# Nanobody variants against a Bacteroidota response regulator receiver domain-containing protein

Target sequence: MKVLIAEDETLLLKLLTDKFQKEDFEVIACPDGFSAIEMYDKEFPDIVITDLQMPFSNGFELIFHIRNTRESSTPIIVLSNTNIESKIITSLELGASDFIEKPFRLNELIMRVRRLINVSLVRH

Starting nanobody, numbered sequentially along the chain: EVQLVESGGGLVQPGGSLTLSCAASGSYVSDMLLAWYRQAPGKKRELVAGITVDGDTFYMDSVKGRFTISRDNAKNSVYLQMNSLRAEDTAVYYCTALNDDSEDDLWTQYWGQGTLVTVSS

The two are predicted to dock like this:
């Protein structure tokens, strides 16, 4: 299973990469939205995890790319430092599959990832 | 709860060296990922160097070969040796610790107050 992680906080990206690799995922680690879009198109991951608040690019652009430009149903989990209702609603309206406020439990994130991948496989 | 206090900043000429120290109190950091960030005026905070629990190190490209991060778990401390300093290294340097604890705890990131490093010709 291949997971793409877009997160501009380097320590958190390293933590998430190491945790998902220990869970037998192939991890595509992206430090910004531009690299995340490029790597999505090259790697076709089974799930995307993205932060909203990335400098010079944001997670909304990545969601829009996946849902509208590529017309893909790939599961998308959004991570955010903010629980502002309008940003939650916007991410879900753009096509995010789940929204998780930082900080979060790492094992809970992995469980949500496995659930979303399983739901995607069953619907095919 | 962890408190982090940086020291060792100051004024240095280009090509000079400084050693930054970060002392932790309140809890042990031996099981935490430790790092140094810096923030120059008008810029976002950026990772400089990090060291894992197992001692693996990683650096931003512009400091590779010049800076060395190390940890001393017995002293509950992390260090940044900065050599061949340049004007663009001028920033406030922050110590940080990231706890990736047990499956039942939230990850938590702790920050120090920062220490100023000025490199001027």
């Amino acid at each position: 299973m291949k997971v793409l992680i877009a997160e501009d906080e380097t320590l958190l990206l390293k933590l998430l990469t190491d945790k998902f690799q220990k869970e037998d995922f192939e991890v595509i680690a992206c430090p910004d939205g531009f690299s995340a879009i490029e790597m999505y198109d090259k790697e076709f991951p089974d799930i995307v995890i993205t932060d909203l608040q990335m400098p010079f690019s944001n997670g909304f652009e990545l969601i829009f790319h996946i849902r509208n430009t590529r017309e893909s149903s790939t599961p998308i989990i959004v991570l955010s430092n903010t629980n502002i209702e309008s940003k939650i609603i916007t991410s879900l309206e753009l096509g995010a599959s789940d929204f998780i406020e930082k900080p979060f439990r790492l094992n809970e994130l992995i469980m949500r990832v496995r659930r979303l991948i399983n739901v995607s496989l069953v619907r095919h | 709860e962890v408190q982090l206090v940086e020291s060792g900043g100051g004024l240095v000429q280009p090509g000079g060296s400084l050693t930054l120290s970060c002392a932790a109190s309140g809890s042990y950091v031996s099981d935490m990922l430790l790092a140094w960030y810096r923030q120059a005026p008008g810029k976002k905070r950026e990772l400089v160097a990090g060291i894992t629990v197992d001692g693996d190190t990683f650096y931003m490209d512009s400091v590779k070969g010049r800076f060395t991060i190390s940890r001393d778990n017995a002293k509950n401390s992390v260090y940044l040796q900065m050599n061949s300093l340049r004007a663009e290294d001028t920033a406030v340097y922050y110590c940080t610790a990231l706890n990736d604890d047990s499956e039942d705890d939230l990850w938590t990131q702790y920050w120090g107050q920062g220490t100023l490093v000025t490199v001027s010709s």

All structures here were predicted, and every binding outcome was computed from them rather than measured.

## L106E and W107E

These swaps replaced the binder's hydrophobic CDR3 residues Leu106 and Trp107 with glutamates. Their original contacts were unknown because the starting design could not be placed reliably on the target. The mutant was predicted to underperform the start, which remained the current lead. Its placement was also uncertain, so contacts offered no explanation.

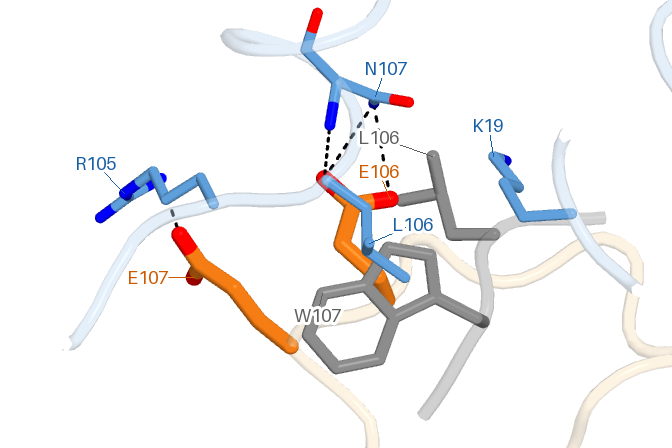
W107E and L106E near target Lys19, Arg105, Leu106 and Asn107, with the old binder laid onto the new pose (old side chains gray, new ones orange, target residues blue). The close-ups each come from a single predicted structure, whose polar contacts are dashed; the description keeps to bonds found in a majority of the models.

## D100A

This swap removed the carboxylate from binder Asp100 in CDR3, whose partners were unknown. Predicted affinity stood below that of the current lead. Aspartate apparently supplied something alanine could not, but no dependable pose showed what.

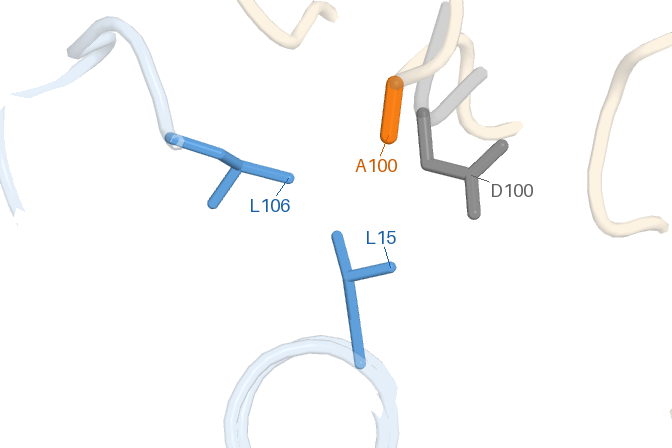
D100A beside target Leu15 and Leu106.

## D100A and L106E

This mutant took the charge off binder Asp100 and put one in place of Leu106, neither of which had assignable contacts. With both swaps, modelled binding was weaker than for the current lead. The pose stayed unresolved, though the result agreed with D100A alone.

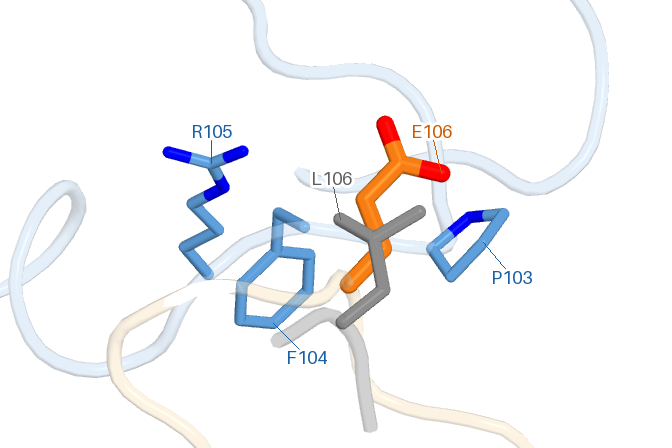
L106E beside target Pro103, Phe104 and Arg105.

## E103D, D105A and L106V

The binder's Glu103, Asp105 and Leu106, CDR3 residues without known partners, were all shortened. This mutant was predicted to be a weaker binder than the current lead. It had no trustworthy placement, and no single swap could be blamed.

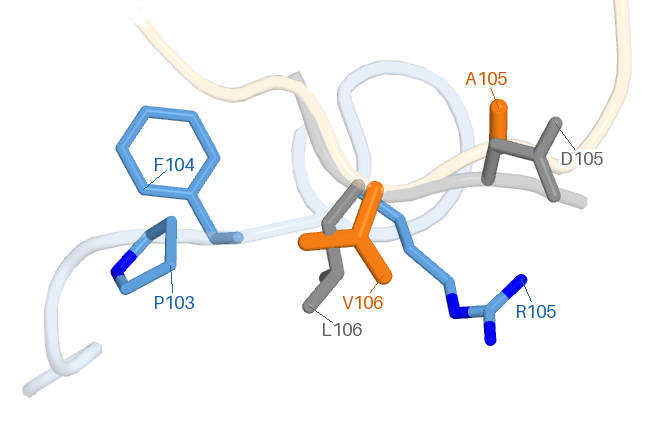
L106V and D105A near target Pro103, Phe104 and Arg105.

## L106P and Q109M

In CDR3, binder Leu106 became proline and Gln109 became methionine; neither had established contacts. Computed scoring placed the mutant above the current lead, and both swaps were carried forward.

A credible pose emerged, with binder Pro106 against the target loop of Pro103, Phe104 and Arg105, and binder Met109 against target Glu9 and Leu11. Proline may have stiffened CDR3 while methionine supplied a flexible nonpolar surface, but their contributions were not separated.

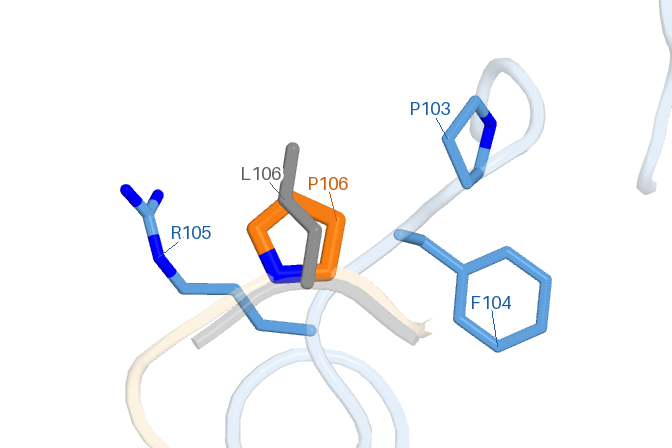
L106P beside target Pro103, Phe104 and Arg105.

## E103D and P106L

These swaps shortened binder Glu103, which formed a salt bridge with target Lys19 and leaned on Asn107, and restored leucine at binder Pro106, on the target's Pro103–Arg105 loop. The mutant was predicted to underperform the current lead.

Binder Asp103 hydrogen-bonded to target Asn107 but lacked the salt bridge. Leucine kept the loop contacts, yet binder Trp107 lost its backbone hydrogen bond with target Phe104. Either loss could have mattered.

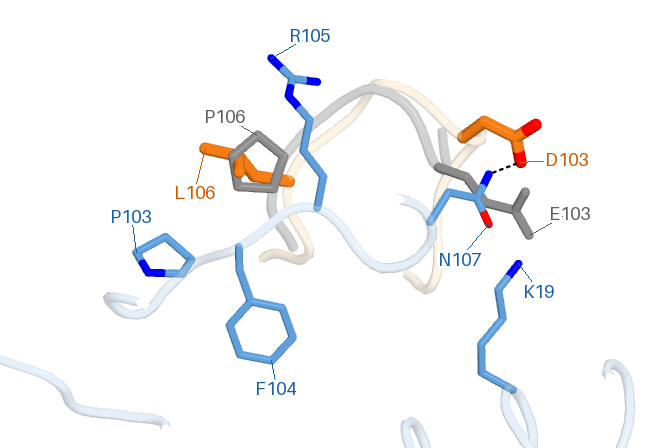
P106L and E103D with target Lys19, Pro103, Phe104, Arg105 and Asn107.

## F58H and L98T

More polar residues replaced binder Phe58 in CDR2, which rested on target Lys14, and binder Leu98 in CDR3, which covered target Leu11 and Leu15. Predicted affinity stood far below that of the current lead, and the pose became uncertain. Threonine was plausibly too small and polar for those helical leucines, although F58H may also have contributed.

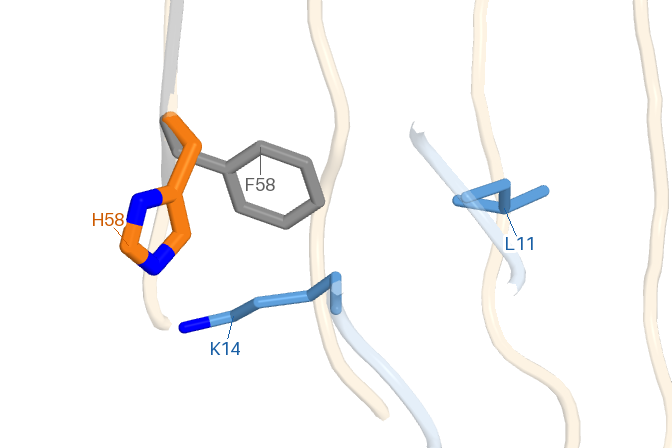
F58H near target Leu11 and Lys14, with the mutant laid onto the earlier design's pose.

## F58Q, D100N and P106M

This mutant changed binder Phe58, Asp100 and Pro106, which respectively touched target Lys14, Leu15 and the Pro103–Arg105 loop. With these swaps, modelled binding was far weaker than for the current lead. No reliable pose remained to distinguish the loss of an aromatic ring, a charge and a backbone constraint.

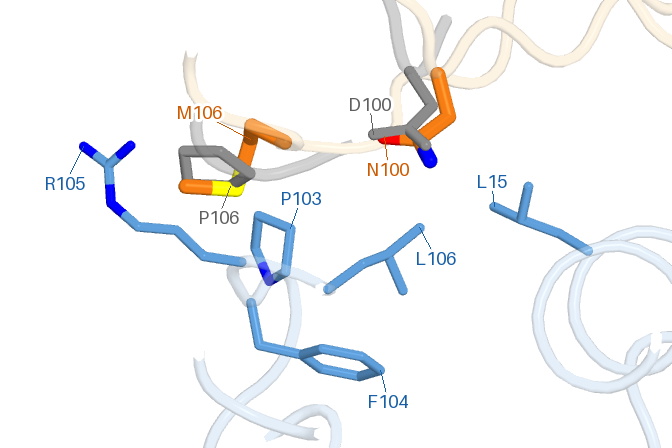
P106M and D100N with target Leu15, Pro103, Phe104, Arg105 and Leu106.

## P106Y

Tyrosine replaced binder Pro106, which sat against target Pro103, Phe104 and Arg105. The mutant was predicted to be a weaker binder than the current lead. Tyrosine met the same residues, so contacts did not explain the drop; a compact residue that restricts the backbone may have fitted better.

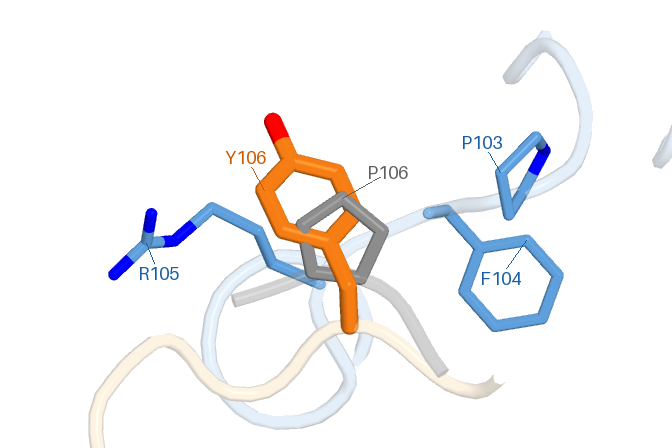
P106Y beside target Pro103, Phe104 and Arg105.

## D101G

This swap removed the side chain of binder Asp101, a CDR3 residue with no consistent target contact. Computed scoring placed the mutant far above the current lead, and Gly101 was kept.

Glycine made no lasting contact either, so the benefit was probably indirect. It may have allowed a turn that aspartate disfavored, or eased charge repulsion within the acidic CDR3.

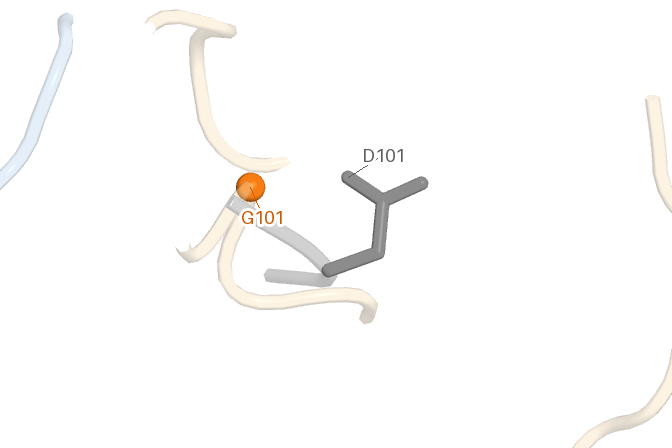
D101G, with no target residue close enough to be drawn.

## D104T, D105W and P106M

These CDR3 swaps replaced binder Asp104 and Asp105, which only grazed target Arg105, and binder Pro106, which lay on the target's Pro103–Arg105 loop. The mutant was predicted to underperform the current lead by a wide margin. It could not be positioned with confidence. Added bulk, or lost acidity near the arginine, may have unsettled CDR3.

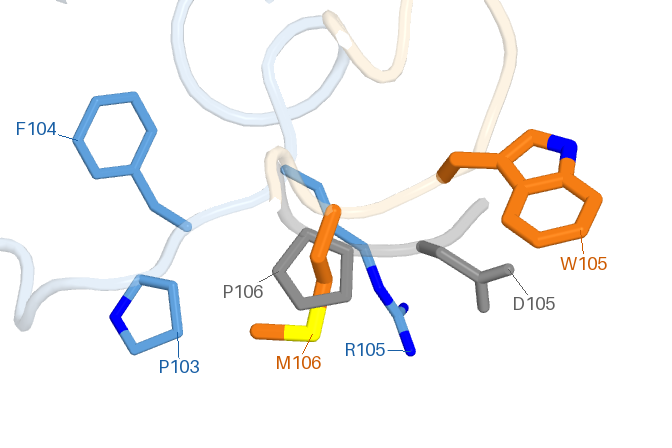
P106M and D105W near target Pro103, Phe104 and Arg105.

## D104N, W107V and M109L

Valine replaced binder Trp107, which contacted target Leu12, Lys102, Pro103 and Phe104 and shared a backbone hydrogen bond with Phe104. Binder Asp104, brushing target Arg105, became asparagine, and binder Met109, on target Glu9, became leucine. Predicted affinity stood far below that of the current lead.

Binder Val107 kept the backbone bond but reached only target Leu15 and Phe104, while binder Leu109 stayed on target Glu9. Binder Leu47 lost target Leu11, and binder Pro106 lost target Phe104. A new backbone hydrogen bond from binder Asn104 to target Arg105 and a salt bridge from binder Asp100 to target Lys19 did not compensate. Losing tryptophan's broad ring was a likely cause, though it was not tested alone.

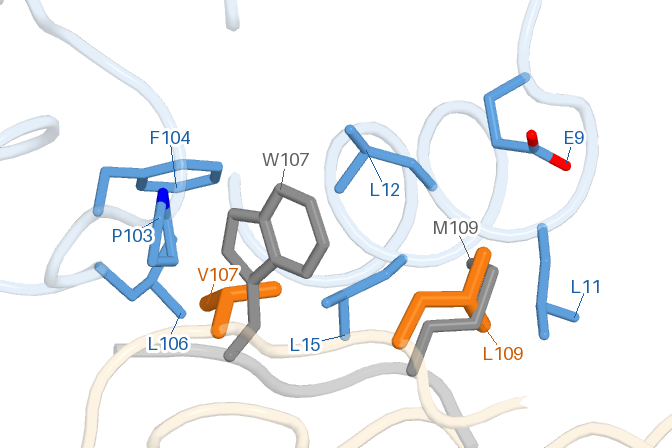
W107V and M109L with target Glu9, Leu11, Leu12, Leu15, Pro103, Phe104 and Leu106.

## M109V

Binder Met109, lying against target Glu9, became the shorter, branched valine. With this swap, modelled binding was far weaker than for the current lead. The pose was no longer dependable, suggesting that the position needed methionine's reach or flexibility, and that hydrophobicity alone was insufficient.

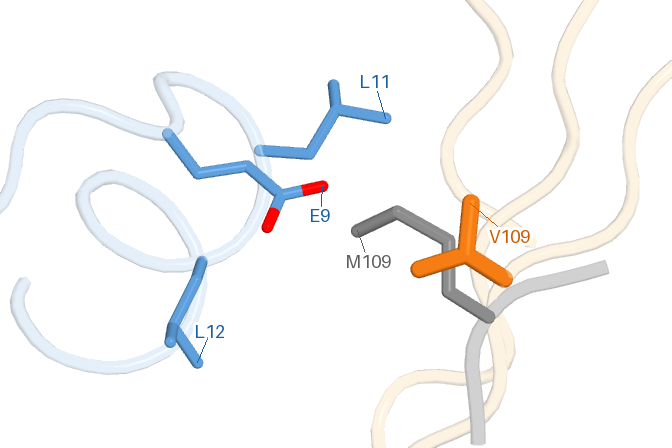
M109V near target Glu9, Leu11 and Leu12.

## D100E and M109V

This mutant lengthened binder Asp100, on target Leu15, and shortened binder Met109, on target Glu9. It was predicted to be a far weaker binder than the current lead. Its placement was unresolved. M109V alone could account for that, and glutamate brought no rescue.

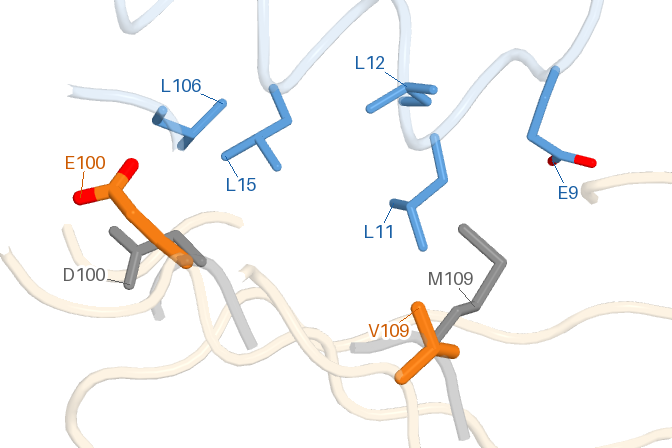
D100E and M109V with target Glu9, Leu11, Leu12, Leu15 and Leu106.

## T52H and M109L

Histidine replaced binder Thr52 in CDR2, which skimmed target Lys14 and Asp18, and leucine replaced binder Met109 on target Glu9. Computed scoring placed the mutant far below the current lead. Both positions kept their partners, leaving the drop unexplained by contacts. Branching at position 109 may again have fitted poorly, but histidine could have shared the blame.

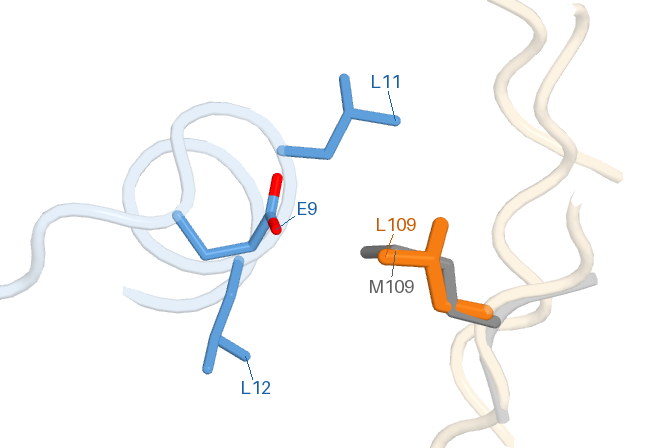
M109L near target Glu9, Leu11 and Leu12.

## L33V

This swap shortened binder Leu33 in CDR1, which nestled against target Leu11 and Leu15. The mutant was predicted to fall far short of the current lead. Valine only brushed target Leu11 and no longer reached Leu15, suggesting that this hydrophobic helix face required leucine's extra length.

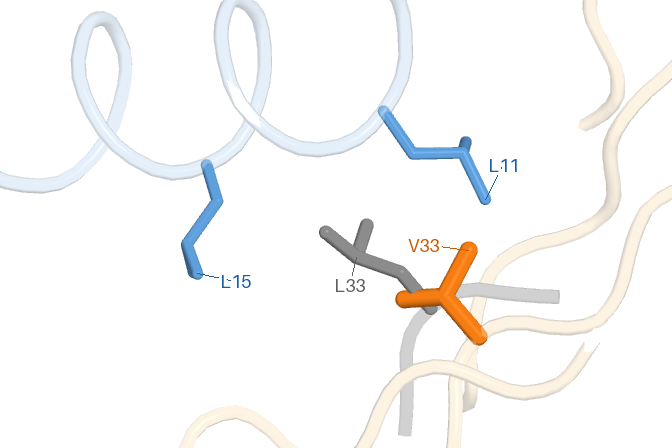
L33V beside target Leu11 and Leu15.

## F58I, E103P and P106V

In the current lead, binder Phe58 rested on target Leu11 and Lys14, binder Glu103 only grazed target Asn107, and binder Pro106 met the target's Pro103–Arg105 loop. With isoleucine, proline and valine in their respective places, modelled binding was stronger, and all three swaps were carried forward.

Binder Ile58 lightly touched target Thr10, binder Pro103 made a backbone hydrogen bond to target Asn107, and binder Val106 retained target Pro103 and Phe104. Binder Asp100 also gained contact with target Leu106. Relocating the proline may have shaped CDR3 more favorably, but no swap was isolated.

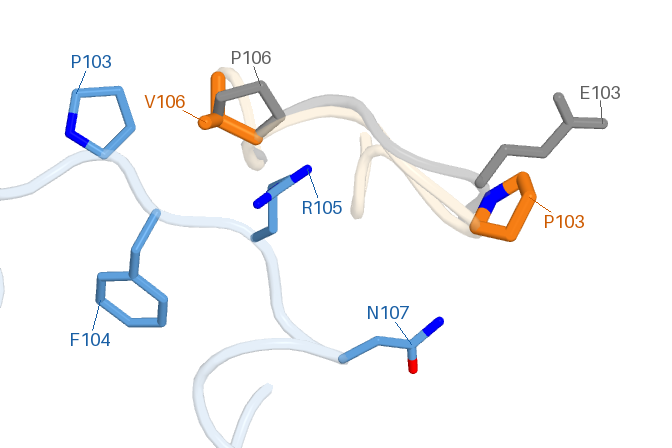
P106V and E103P with target Pro103, Phe104, Arg105 and Asn107.

## L33G, D100S and P103R

This mutant changed binder Leu33, on target Leu11 and Leu15; binder Asp100, on target Leu15 and Leu106; and binder Pro103, hydrogen-bonded to target Asn107. It was predicted to be a far weaker binder than the current lead. No convincing pose remained. Removing the side chain at position 33 probably hurt, given L33V, though the other swaps may have added to the loss.

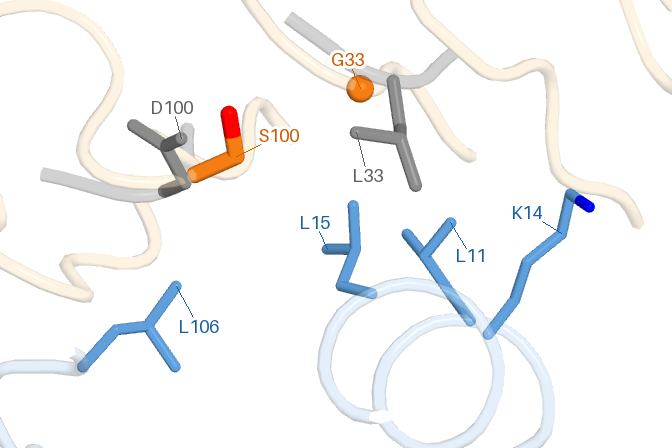
D100S and L33G with target Leu11, Lys14, Leu15 and Leu106.

## F58I, D101G, E103P, L106V and Q109M together

The best design overall carried these swaps relative to the start. It was predicted to bind far better than the start, with a confidently modelled interface.

Final sequence: EVQLVESGGGLVQPGGSLTLSCAASGSYVSDMLLAWYRQAPGKKRELVAGITVDGDTIYMDSVKGRFTISRDNAKNSVYLQMNSLRAEDTAVYYCTALNDGSPDDVWTMYWGQGTLVTVSS

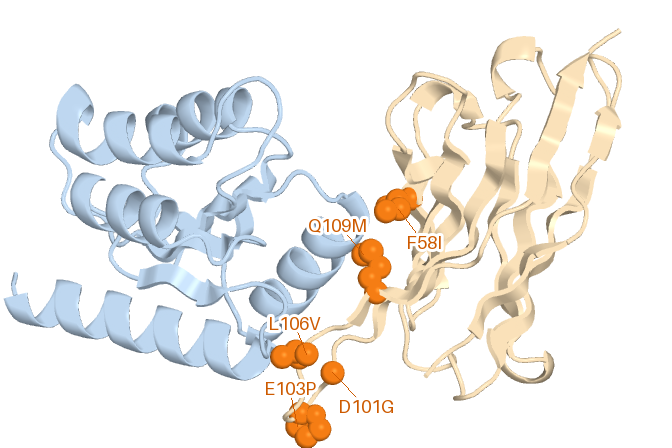
The whole final complex, with the target pale blue, the binder pale orange and side chains that differ from the start as orange spheres.

## What the predictions favored

The predictions favored nonpolar cover for target Leu11 and Leu15, supplied by binder Leu33 and Leu98. Binder Ala35 and framework Leu47 also met target Leu11, and binder Thr52 rested on target Lys14. At target Glu9, the binder's framework Tyr37 provided a hydrogen bond, and long, unbranched Met109 was the preferred neighbor.

Along the target's Lys102–Phe104 stretch, the models favored a large aromatic at binder position 107, backbone-bonded to target Phe104, beside a compact proline or valine at 106. Elsewhere in CDR3, the best arrangement had Asp100 against target Leu15 and Leu106, glycine at 101, and binder Pro103 bonded to target Asn107.

The single swaps argued against shortening binder Leu33, or placing alanine at 100, tyrosine at 106 or valine at 109. Combined swaps suggested, less directly, avoiding a polar residue at 98, a small or acidic one at 107, and leucine at 109.